Interviewer: The target is a BppU N-terminal domain-containing protein from Paenibacillus: MAMKNQNFEMFAGDTKNVTVTVTGVDLTGASVKWAMKKSIYNAEPDVYKDTLTGVTITAPDKFVIAFKPADTAALSGGFYHEAEVTDASGNVSTLLSGTITVNRSGV

The starting antibody Fv, numbered sequentially along each chain, is: VH: QVQLKESGPGLVAPSQSLSITCTVSGFSLTSAADNWIRQPPGKGLEWLGMIYWNGGEHYNSALKSRLSITKDNSKSQVFLKMNSLQTDDTARYYCARGDDDDELLGAFAYWGQGTLVTVSA VL: DIQMTQTTSSLSASLGDRVTISCRASHDIYGFLNWYQQKPDGTLKLLIYYADELYSGVPSRFSGSGSGTDYSLTISNLEQEDVATYFCQQFQPPPRTFGGGTKLEIK

This is the structural model for those sequences.
């Protein structure tokens, strides 16, 4: 089950914690991989996080993505992003997708 | 206002099981996990495990085989059971939980006063 | 499991001083870090969450900072009520782990 059109904005170089609420999945004992890319066709993500590196699960229906300044300092414009879950039984599915707009700082 | 209070046996003999109840009063929080933490005398804090509102559980890996956390939502109670007690399980046992605010789900915003459990022959 | 280290087990300072308590993680914890105060009677209170966010009702003389593996709690203008033991705690994927604590005394 995938939650589409999960869109948000941020400023390049910000420290930011984004809480994502999901439906229809129990994140207990799960792992999450999340990435953002300028194009879905790019082999390498522009930012990647997982439950060992910058994602934490805080509730059975919630996880947090931690952005460091260096993650986005050199980025601007629109990005595609997607999260994938591996549940406690080992089943893999797309959890959400959407767009992120990275705005340049005025200062 | 959320309040937590632990109730336990006080003194327990080695090899027996420990049962502690955490009673939550005030407003019933539904999104935050209920956690158990212990502190041996003169030492630091050790996280034991937690249970989510939907019954999902996590345990300290070193203690997992001896621990069970359950809850009764209708009574606003959370239970800790620990089997095969040894003298080094002597500690003050706390229950703790976050707030339903998304930013506080990973923190222990509410703590009980703790209950001392002594394991001694 | 992520090991949290507070190398200073006790520290003594005067009223009005500024003190800094250090906490180091064995791996990057991405700002997923909380600070707690334990009064001599055993009472525990949350001070700081997400490394630098002040919890409601906590005096502004408390502040947190750090990133990666190195974090600190600063108490400005030390007061008598600040006599306590201070613990850091990470909330990356379980198990949650605490630092060993730093006992603060006032002389």
């Amino acid at each position: 089950m995938a939650m589409k059109n999960q869109n948000f904005e941020m400023f390049a170089g910000d420290t930011k914690n984004v809480t994502v609420t999901v439906t229809g999945v129990d994140l207990t004992g799960a792992s999450v991989k999340w990435a953002m890319k300028k194009s879905i066709y790019n082999a390498e993500p522009d930012v990647y996080k997982d439950t060992l590196t910058g994602v934490t699960i805080t509730a059975p229906d919630k996880f947090v993505i931690a952005f460091k300044p260096a993650d986005t300092a050199a980025l601007s414009g629109g990005f595609y992003h997607e999260a994938e879950v591996t549940d406690a039984s080992g089943n893999v599915s797309t959890l959400l997708s959407g767009t992120i707009t990275v705005n340049r700082s005025g200062v | 206002q959320v309040q937590l209070k632990e109730s336990g046996p006080g003194l327990v003999a080695p090899s027996q099981s420990l049962s502690i109840t955490c009673t939550v009063s005030g407003f019933s929080l539904t999104s935050a996990a209920d956690n158990w933490i212990r502190q041996p005398p003169g030492k630091g804090l050790e996280w034991l495990g937690m249970i989510y509102w939907n019954g999902g559980e996590h345990y300290n890996s070193a203690l997992k085989s001896r621990l069970s956390i359950t809850k009764d939502n209708s009574k606003s109670q959370v239970f800790l059971k620990m089997n095969s007690l040894q003298t080094d399980d002597t500690a003050r046992y706390y229950c703790a939980r976050g707030d339903d605010d998304d930013e506080l789900l990973g923190a222990f915003a509410y703590w009980g006063q703790g209950t001392l459990v002594t394991v001694s022959a | 499991d992520i090991q949290m280290t507070q190398t200073t087990s006790s520290l003594s300072a005067s009223l009005g001083d500024r003190v800094t308590i250090s906490c180091r993680a064995s791996h990057d914890i991405y700002g997923f870090l909380n600070w707690y105060q334990q009064k001599p009677d055993g009472t525990l209170k949350l001070l700081i969450y997400y490394a630098d966010e002040l919890y409601s009702g906590v005096p502004s003389r408390f502040s947190g900072s750090g990133s990666g593996t190195d974090y600190s709690l600063t108490i400005s203008n030390l007061e008598q009520e600040d006599v306590a033991t201070y613990f850091c705690q990470q909330f990356q994927p379980p198990p949650r782990t605490f630092g060993g604590g730093t006992k603060l005394e006032i002389k």

Designer: All structures and binding effects here are predictions from modelled interfaces, not measurements.

Interviewer: Would heavy H58E, heavy D99S and light Q92N help or hurt the interaction?

Designer: Neither, really, in the prediction, so the parent sequence stays. Heavy H58 rests on target T28, which glutamate only grazes. The shorter light N92 trades a hydrogen bond to the target's T51 backbone for packing on T56. Heavy 99 makes no steady contact either way.

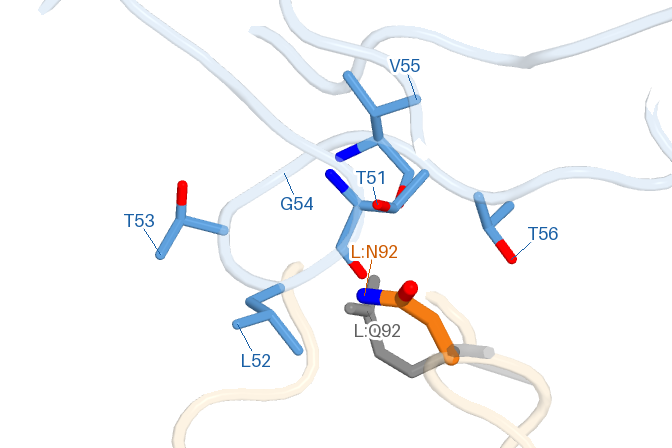
Light Q92N beside target T51 to T56, with the old side chain gray, the new one orange and the target blue. Each close-up shows one of several predicted models, with close polar atoms joined by dashes; the text counts only contacts that most of the models share.

Interviewer: Is heavy Y52H an upgrade over the parent sequence?

Designer: No, it's a large predicted downgrade. This CDR-H2 tyrosine lies against target T28, A59 and P60, and with histidine the antibody finds no reliable placement. The smaller, more polar ring probably covers that patch poorly.

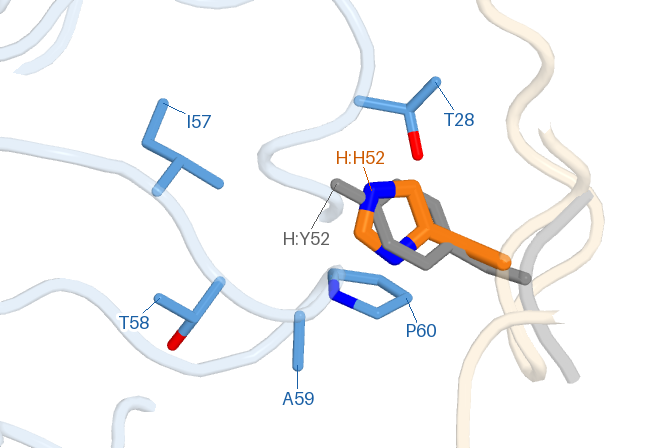
Heavy Y52H, overlaid on the parent pose, near target T28, A59 and P60.

Interviewer: Up, down or flat: binding after heavy H58W?

Designer: Up, by prediction, and this becomes the parent sequence. Histidine packs on target T28, while tryptophan covers G29 too. Glycine leaves its backbone exposed, which plausibly suits a broad, flat ring. The gain comes despite light Q92 losing its bond to target T51.

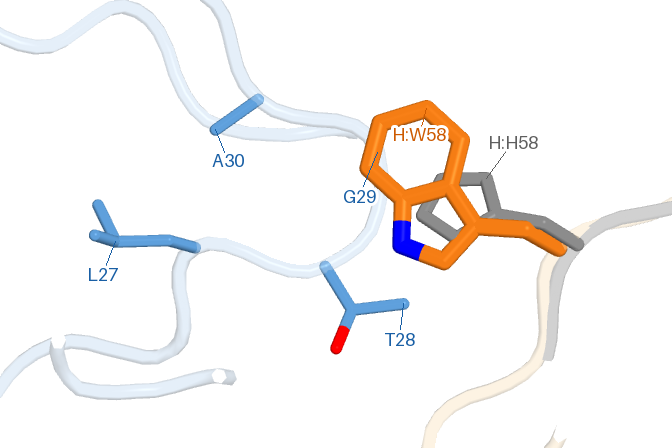
Heavy H58W beside target T28 and G29.

Interviewer: Do heavy Y52D, heavy E57K and light P93V help or hurt?

Designer: They hurt badly in the model, leaving no trustworthy pose. Aspartate replaces the ring on target A59 and P60 with a charge, lysine reverses a charge at the edge of T28, and valine replaces a proline resting on T51 and T56. I suspect heavy 52, but the edits aren't separated.

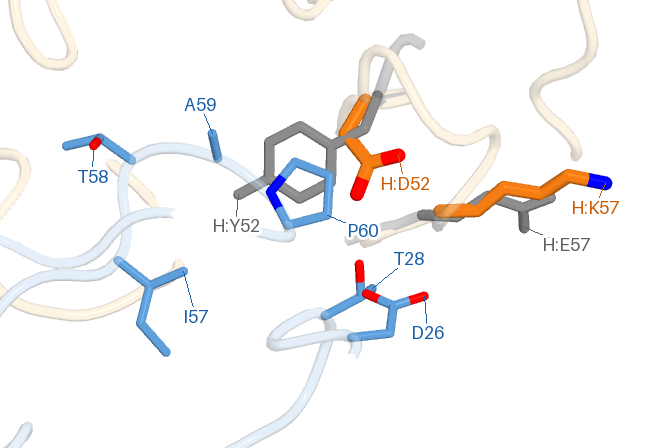
Heavy Y52D and E57K, overlaid on the parent pose, near target T28, A59 and P60.

Interviewer: Does heavy L105A improve on the parent sequence?

Designer: No, predicted binding falls sharply. This CDR-H3 leucine packs on target T58 and K62, and alanine reaches only T58. In this parent sequence, the lost nonpolar contact seems costly.

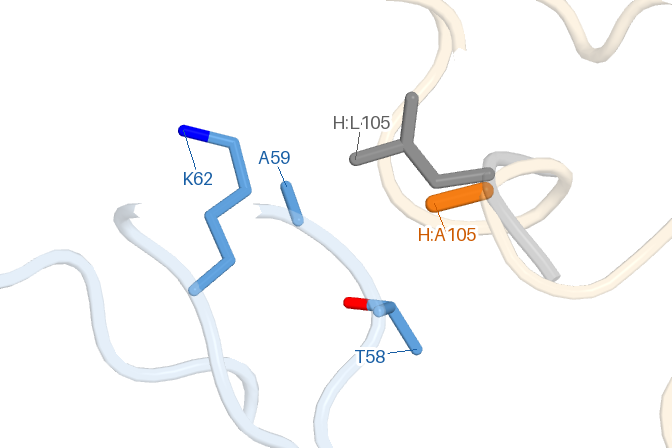
Heavy L105A near target T58, A59 and K62.

Interviewer: Which way does binding go with heavy L105F, light Y30R and light P93L?

Designer: Far down, in the prediction, with no dependable pose. Light Y30, in CDR-L1, lies on target T53, G54 and K68, where arginine might be repelled by the lysine. The other edits add bulk by target T58 and T51. Any of them could be responsible.

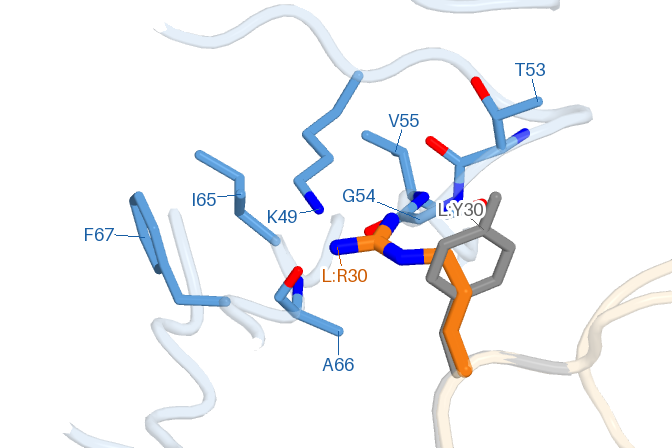
Light Y30R, overlaid on the parent pose, near target K49, T53 and G54.

Interviewer: Would heavy Y52V, heavy N54G and light D28N help or hurt?

Designer: They're predicted to hurt greatly, and the docking becomes uncertain. Valine removes the ring from target P60, glycine removes the side chain that hydrogen-bonds to D26, and asparagine lacks the charge for light D28's salt bridge with K68. Their separate costs are unknown.

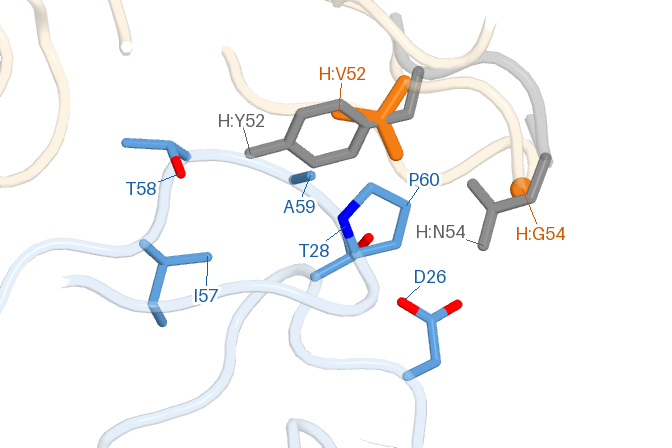
Heavy Y52V and N54G, overlaid on the parent pose, near target D26, T28 and P60.

Interviewer: Are heavy D102F, heavy L105I and light Y30F an upgrade?

Designer: No, a steep computed downgrade, without a convincing pose. Heavy D102 forms a salt bridge with target K62, which phenylalanine cannot. Isoleucine moves the branch point next to target T58, and light 30 loses its hydroxyl near T53 and K68. The lost polar groups may matter, though neither is isolated.

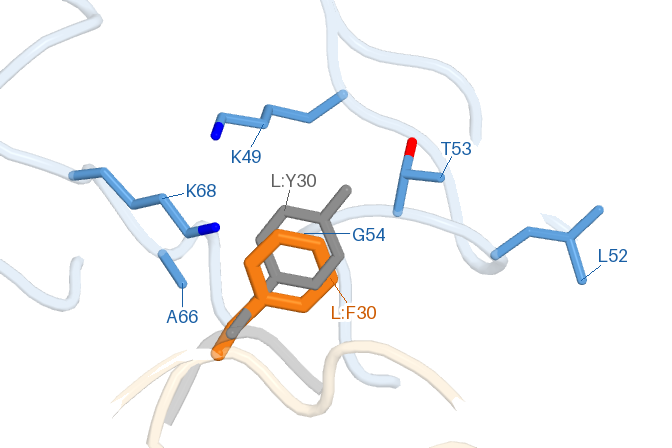
Light Y30F near target T53, G54 and K68.

Interviewer: Up, down or flat after heavy Y52W?

Designer: Flat, as modelled, so it isn't kept. Tryptophan retains tyrosine's contacts with target T28, A59 and P60 and adds I57. Light Q92 regains its bond to target T51, while light P93 leaves T56. Either large aromatic seems to suit this patch.

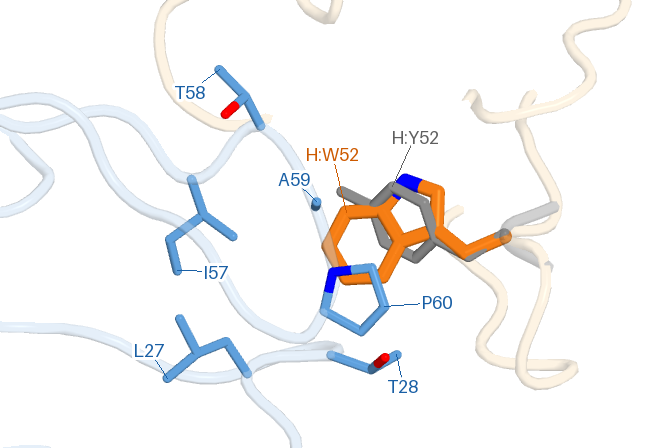
Heavy Y52W against target T28, I57, A59 and P60.

Interviewer: Do light Y30F, Y50F and F91W help or hurt?

Designer: They hurt heavily in the prediction, and no clear pose emerges. Both tyrosines lose their hydroxyls, including light Y50, which rests on target N17 and V64. Light F91 packs on target T56 and hydrogen-bonds to it through its own backbone, an arrangement a bigger ring could disturb. Staying aromatic isn't enough here.

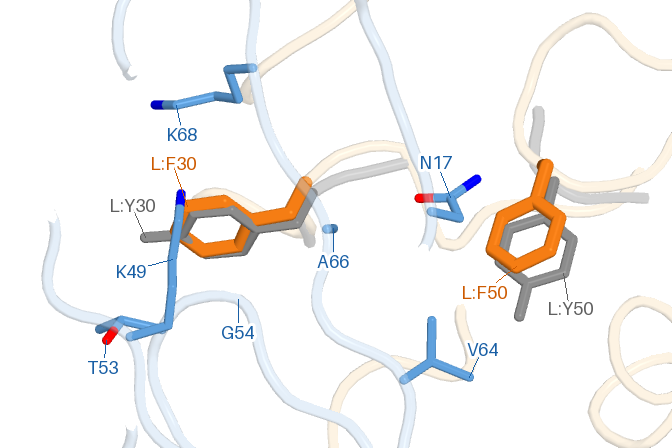
Light Y30F and Y50F near target N17, T53, G54, V64 and K68.

Interviewer: Would heavy Y52M, heavy E57K and light F91M beat the parent sequence?

Designer: No, they're a major predicted downgrade, with no settled placement. Flexible methionines replace the rings on target P60 and T56, and lysine again goes in near T28. Greasiness may not substitute for a ring's shape, but the combination leaves that open.

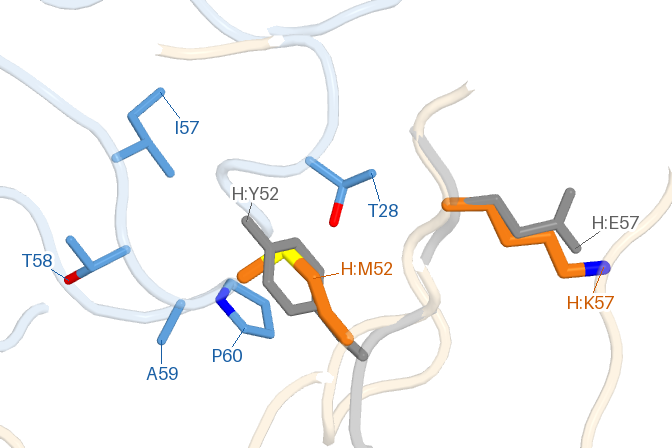
Heavy Y52M and E57K, overlaid on the parent pose, near target T28, A59 and P60.

Interviewer: Where does binding go with heavy E57T, heavy L105A and light P93R?

Designer: Up, in the model, and all three enter the parent sequence. In CDR-L3, arginine packs on target L52 where proline touched T51 and T56. Neighbouring light Q92 now hydrogen-bonds to the target backbone at T51, G54 and V55. Heavy 57 still just skims target T28.

Interviewer: How does that square with heavy L105A alone?

Designer: Alanine now only brushes target T58, and heavy D102 also loses its salt bridge to K62. The new light-chain bonds may compensate, perhaps because removing proline lets the loop adjust, but no edit can be credited alone.

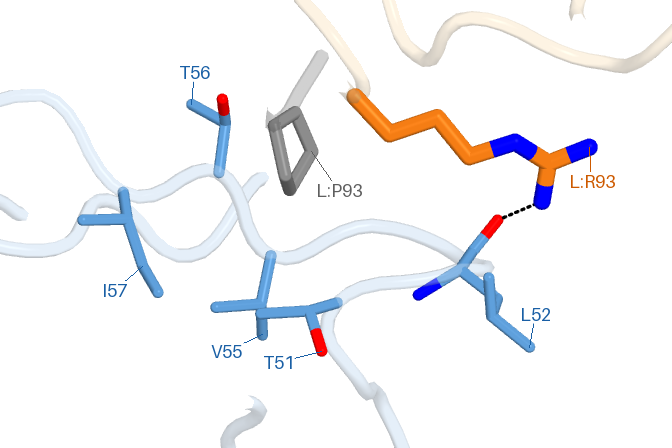
Light P93R near target T51, L52, V55 and T56.

Interviewer: Would heavy A32S, Y52W and G98D help or hurt?

Designer: Neither, by prediction, and none is kept. Tryptophan again adds target I57, but heavy W58 comes off T28 and G29, and light F32 off V55. Those changes may cancel. Heavy 32 and 98 have no lasting target contact before or after.

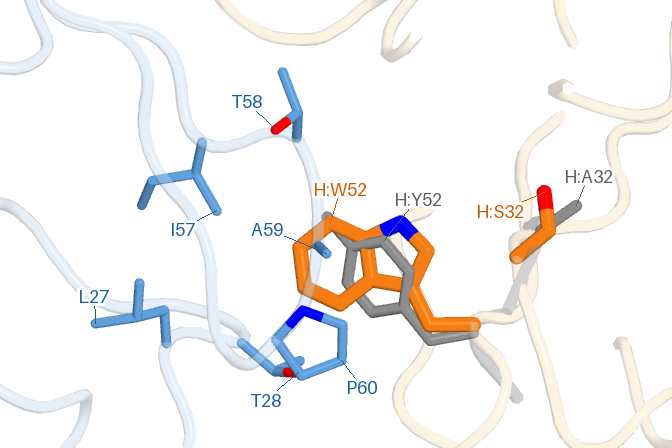
Heavy Y52W and A32S, with target T28, I57, A59 and P60.

Interviewer: Are heavy S31T, Y52W and W53S an upgrade?

Designer: Yes, a predicted upgrade, giving a new parent sequence. Heavy W52 spans target T28 and I57 through P60, adding I57 and T58 to tyrosine's footprint. Serine at heavy 53 gives up most of the contact with target P60, and heavy 31 stays clear. Heavy W58 swaps its packing for a hydrogen bond to the target's T28 backbone. Since Y52W alone is flat, shrinking its neighbour may let it settle, though that isn't tested separately.

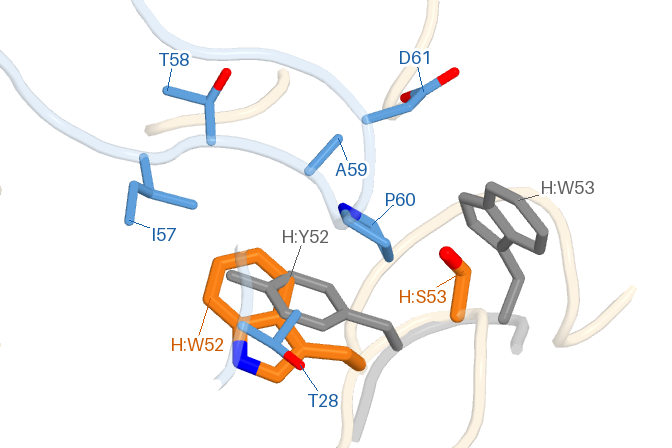
Heavy Y52W and W53S beside target T28 and I57 to P60.

Interviewer: Up, down or flat with heavy D101Y, heavy A105G and light Y30H?

Designer: Well down, as computed. Light H30 gains hydrogen bonds to target T53 and G54 but loses tyrosine's packing on K68. Glycine weakens the contact with target T58, and heavy Y101, where aspartate had no steady contact, only grazes K62. Heavy W58 and light Q92 lose their bonds to target T28 and T51. The new bonds apparently don't repay those losses.

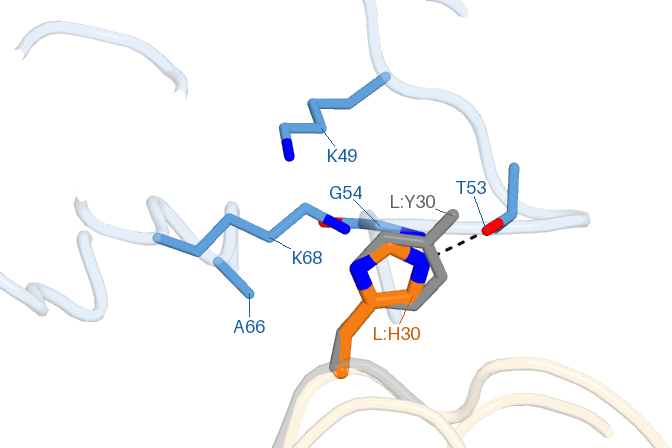
Light Y30H near target T53, G54 and K68.

Interviewer: Do heavy D34I, W58L and A105E help or hurt?

Designer: They hurt, in the prediction. Leucine's side chain cannot make tryptophan's hydrogen bond to target T28 and hardly reaches G29. Glutamate gives up alanine's packing on target T58 without forming a salt bridge to K62. Heavy 34 has no steady contact, so any effect there is probably indirect.

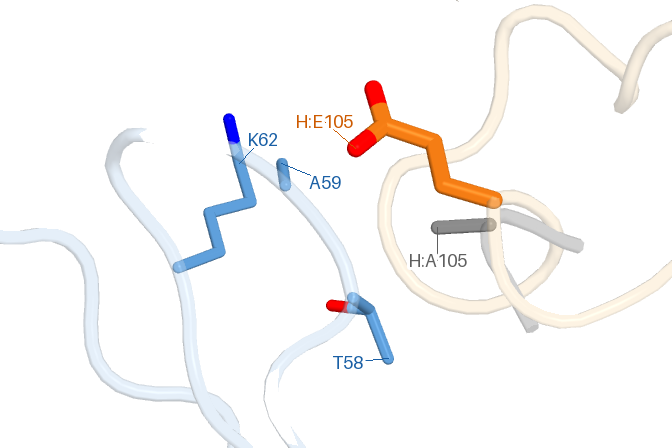
Heavy A105E near target T58, A59 and K62.

Interviewer: Do heavy D101W, light F32I and light R93F improve on the parent sequence?

Designer: No, they're a severe predicted downgrade, with no credible pose. Light F32 covers target G54, V55, T56, V64 and A66, a surface isoleucine may be too small to span. The arginine on target L52 also goes, and heavy 101 gains bulk where it had no steady contact. The blame can't be divided.

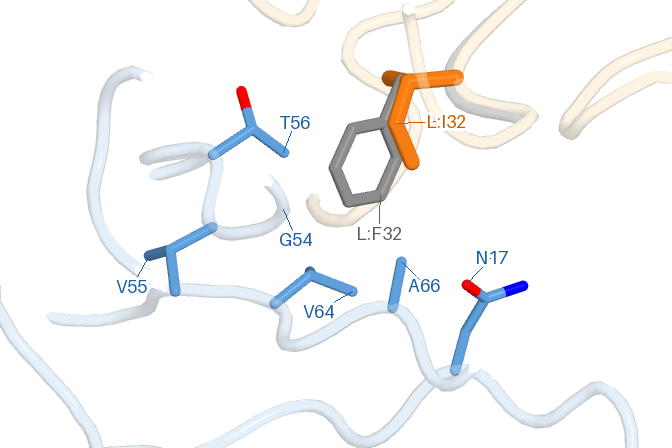
Light F32I, overlaid on the parent pose, near target G54, V55, T56, V64 and A66.

Interviewer: Which design is best overall?

Designer: The one carrying heavy S31T, Y52W, W53S, E57T, H58W and L105A with light P93R. Its modelled interface is confident, and it is predicted to bind far better than the start: VH: QVQLKESGPGLVAPSQSLSITCTVSGFSLTTAADNWIRQPPGKGLEWLGMIWSNGGTWYNSALKSRLSITKDNSKSQVFLKMNSLQTDDTARYYCARGDDDDELAGAFAYWGQGTLVTVSA VL: DIQMTQTTSSLSASLGDRVTISCRASHDIYGFLNWYQQKPDGTLKLLIYYADELYSGVPSRFSGSGSGTDYSLTISNLEQEDVATYFCQQFQRPPRTFGGGTKLEIK

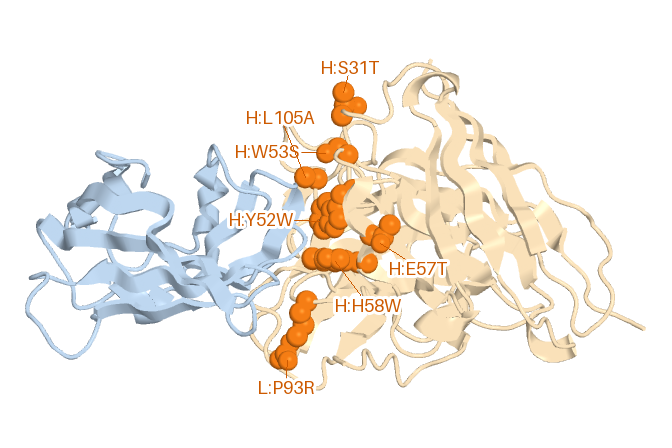
The final complex, with the target pale blue, the antibody pale orange and side chains that differ from the start as orange spheres.

Interviewer: What does this target want from a binder?

Designer: The predictions favor broad rings on its small side chains and hydrogen bonds to its exposed backbone. Heavy 52 suits tyrosine or tryptophan over target T28, A59 and P60, and heavy 58 suits tryptophan beside T28. The best design also keeps light Y30, F32, Y50 and F91 across target T53 to T56, V64 and N17.

Among polar contacts, it pairs heavy N54 with target D26 and light D28 with K68. Light Q92 bonds to the target backbone at T51, G54 and V55, light R96 to that of I57, and light R93 packs on L52.

The predictions argue against smaller or non-aromatic residues at heavy 52, and against trimming heavy L105 on its own. Every design that alters light Y30, F32 or F91 also fares much worse, though always alongside other edits, so those rings are safest left in place.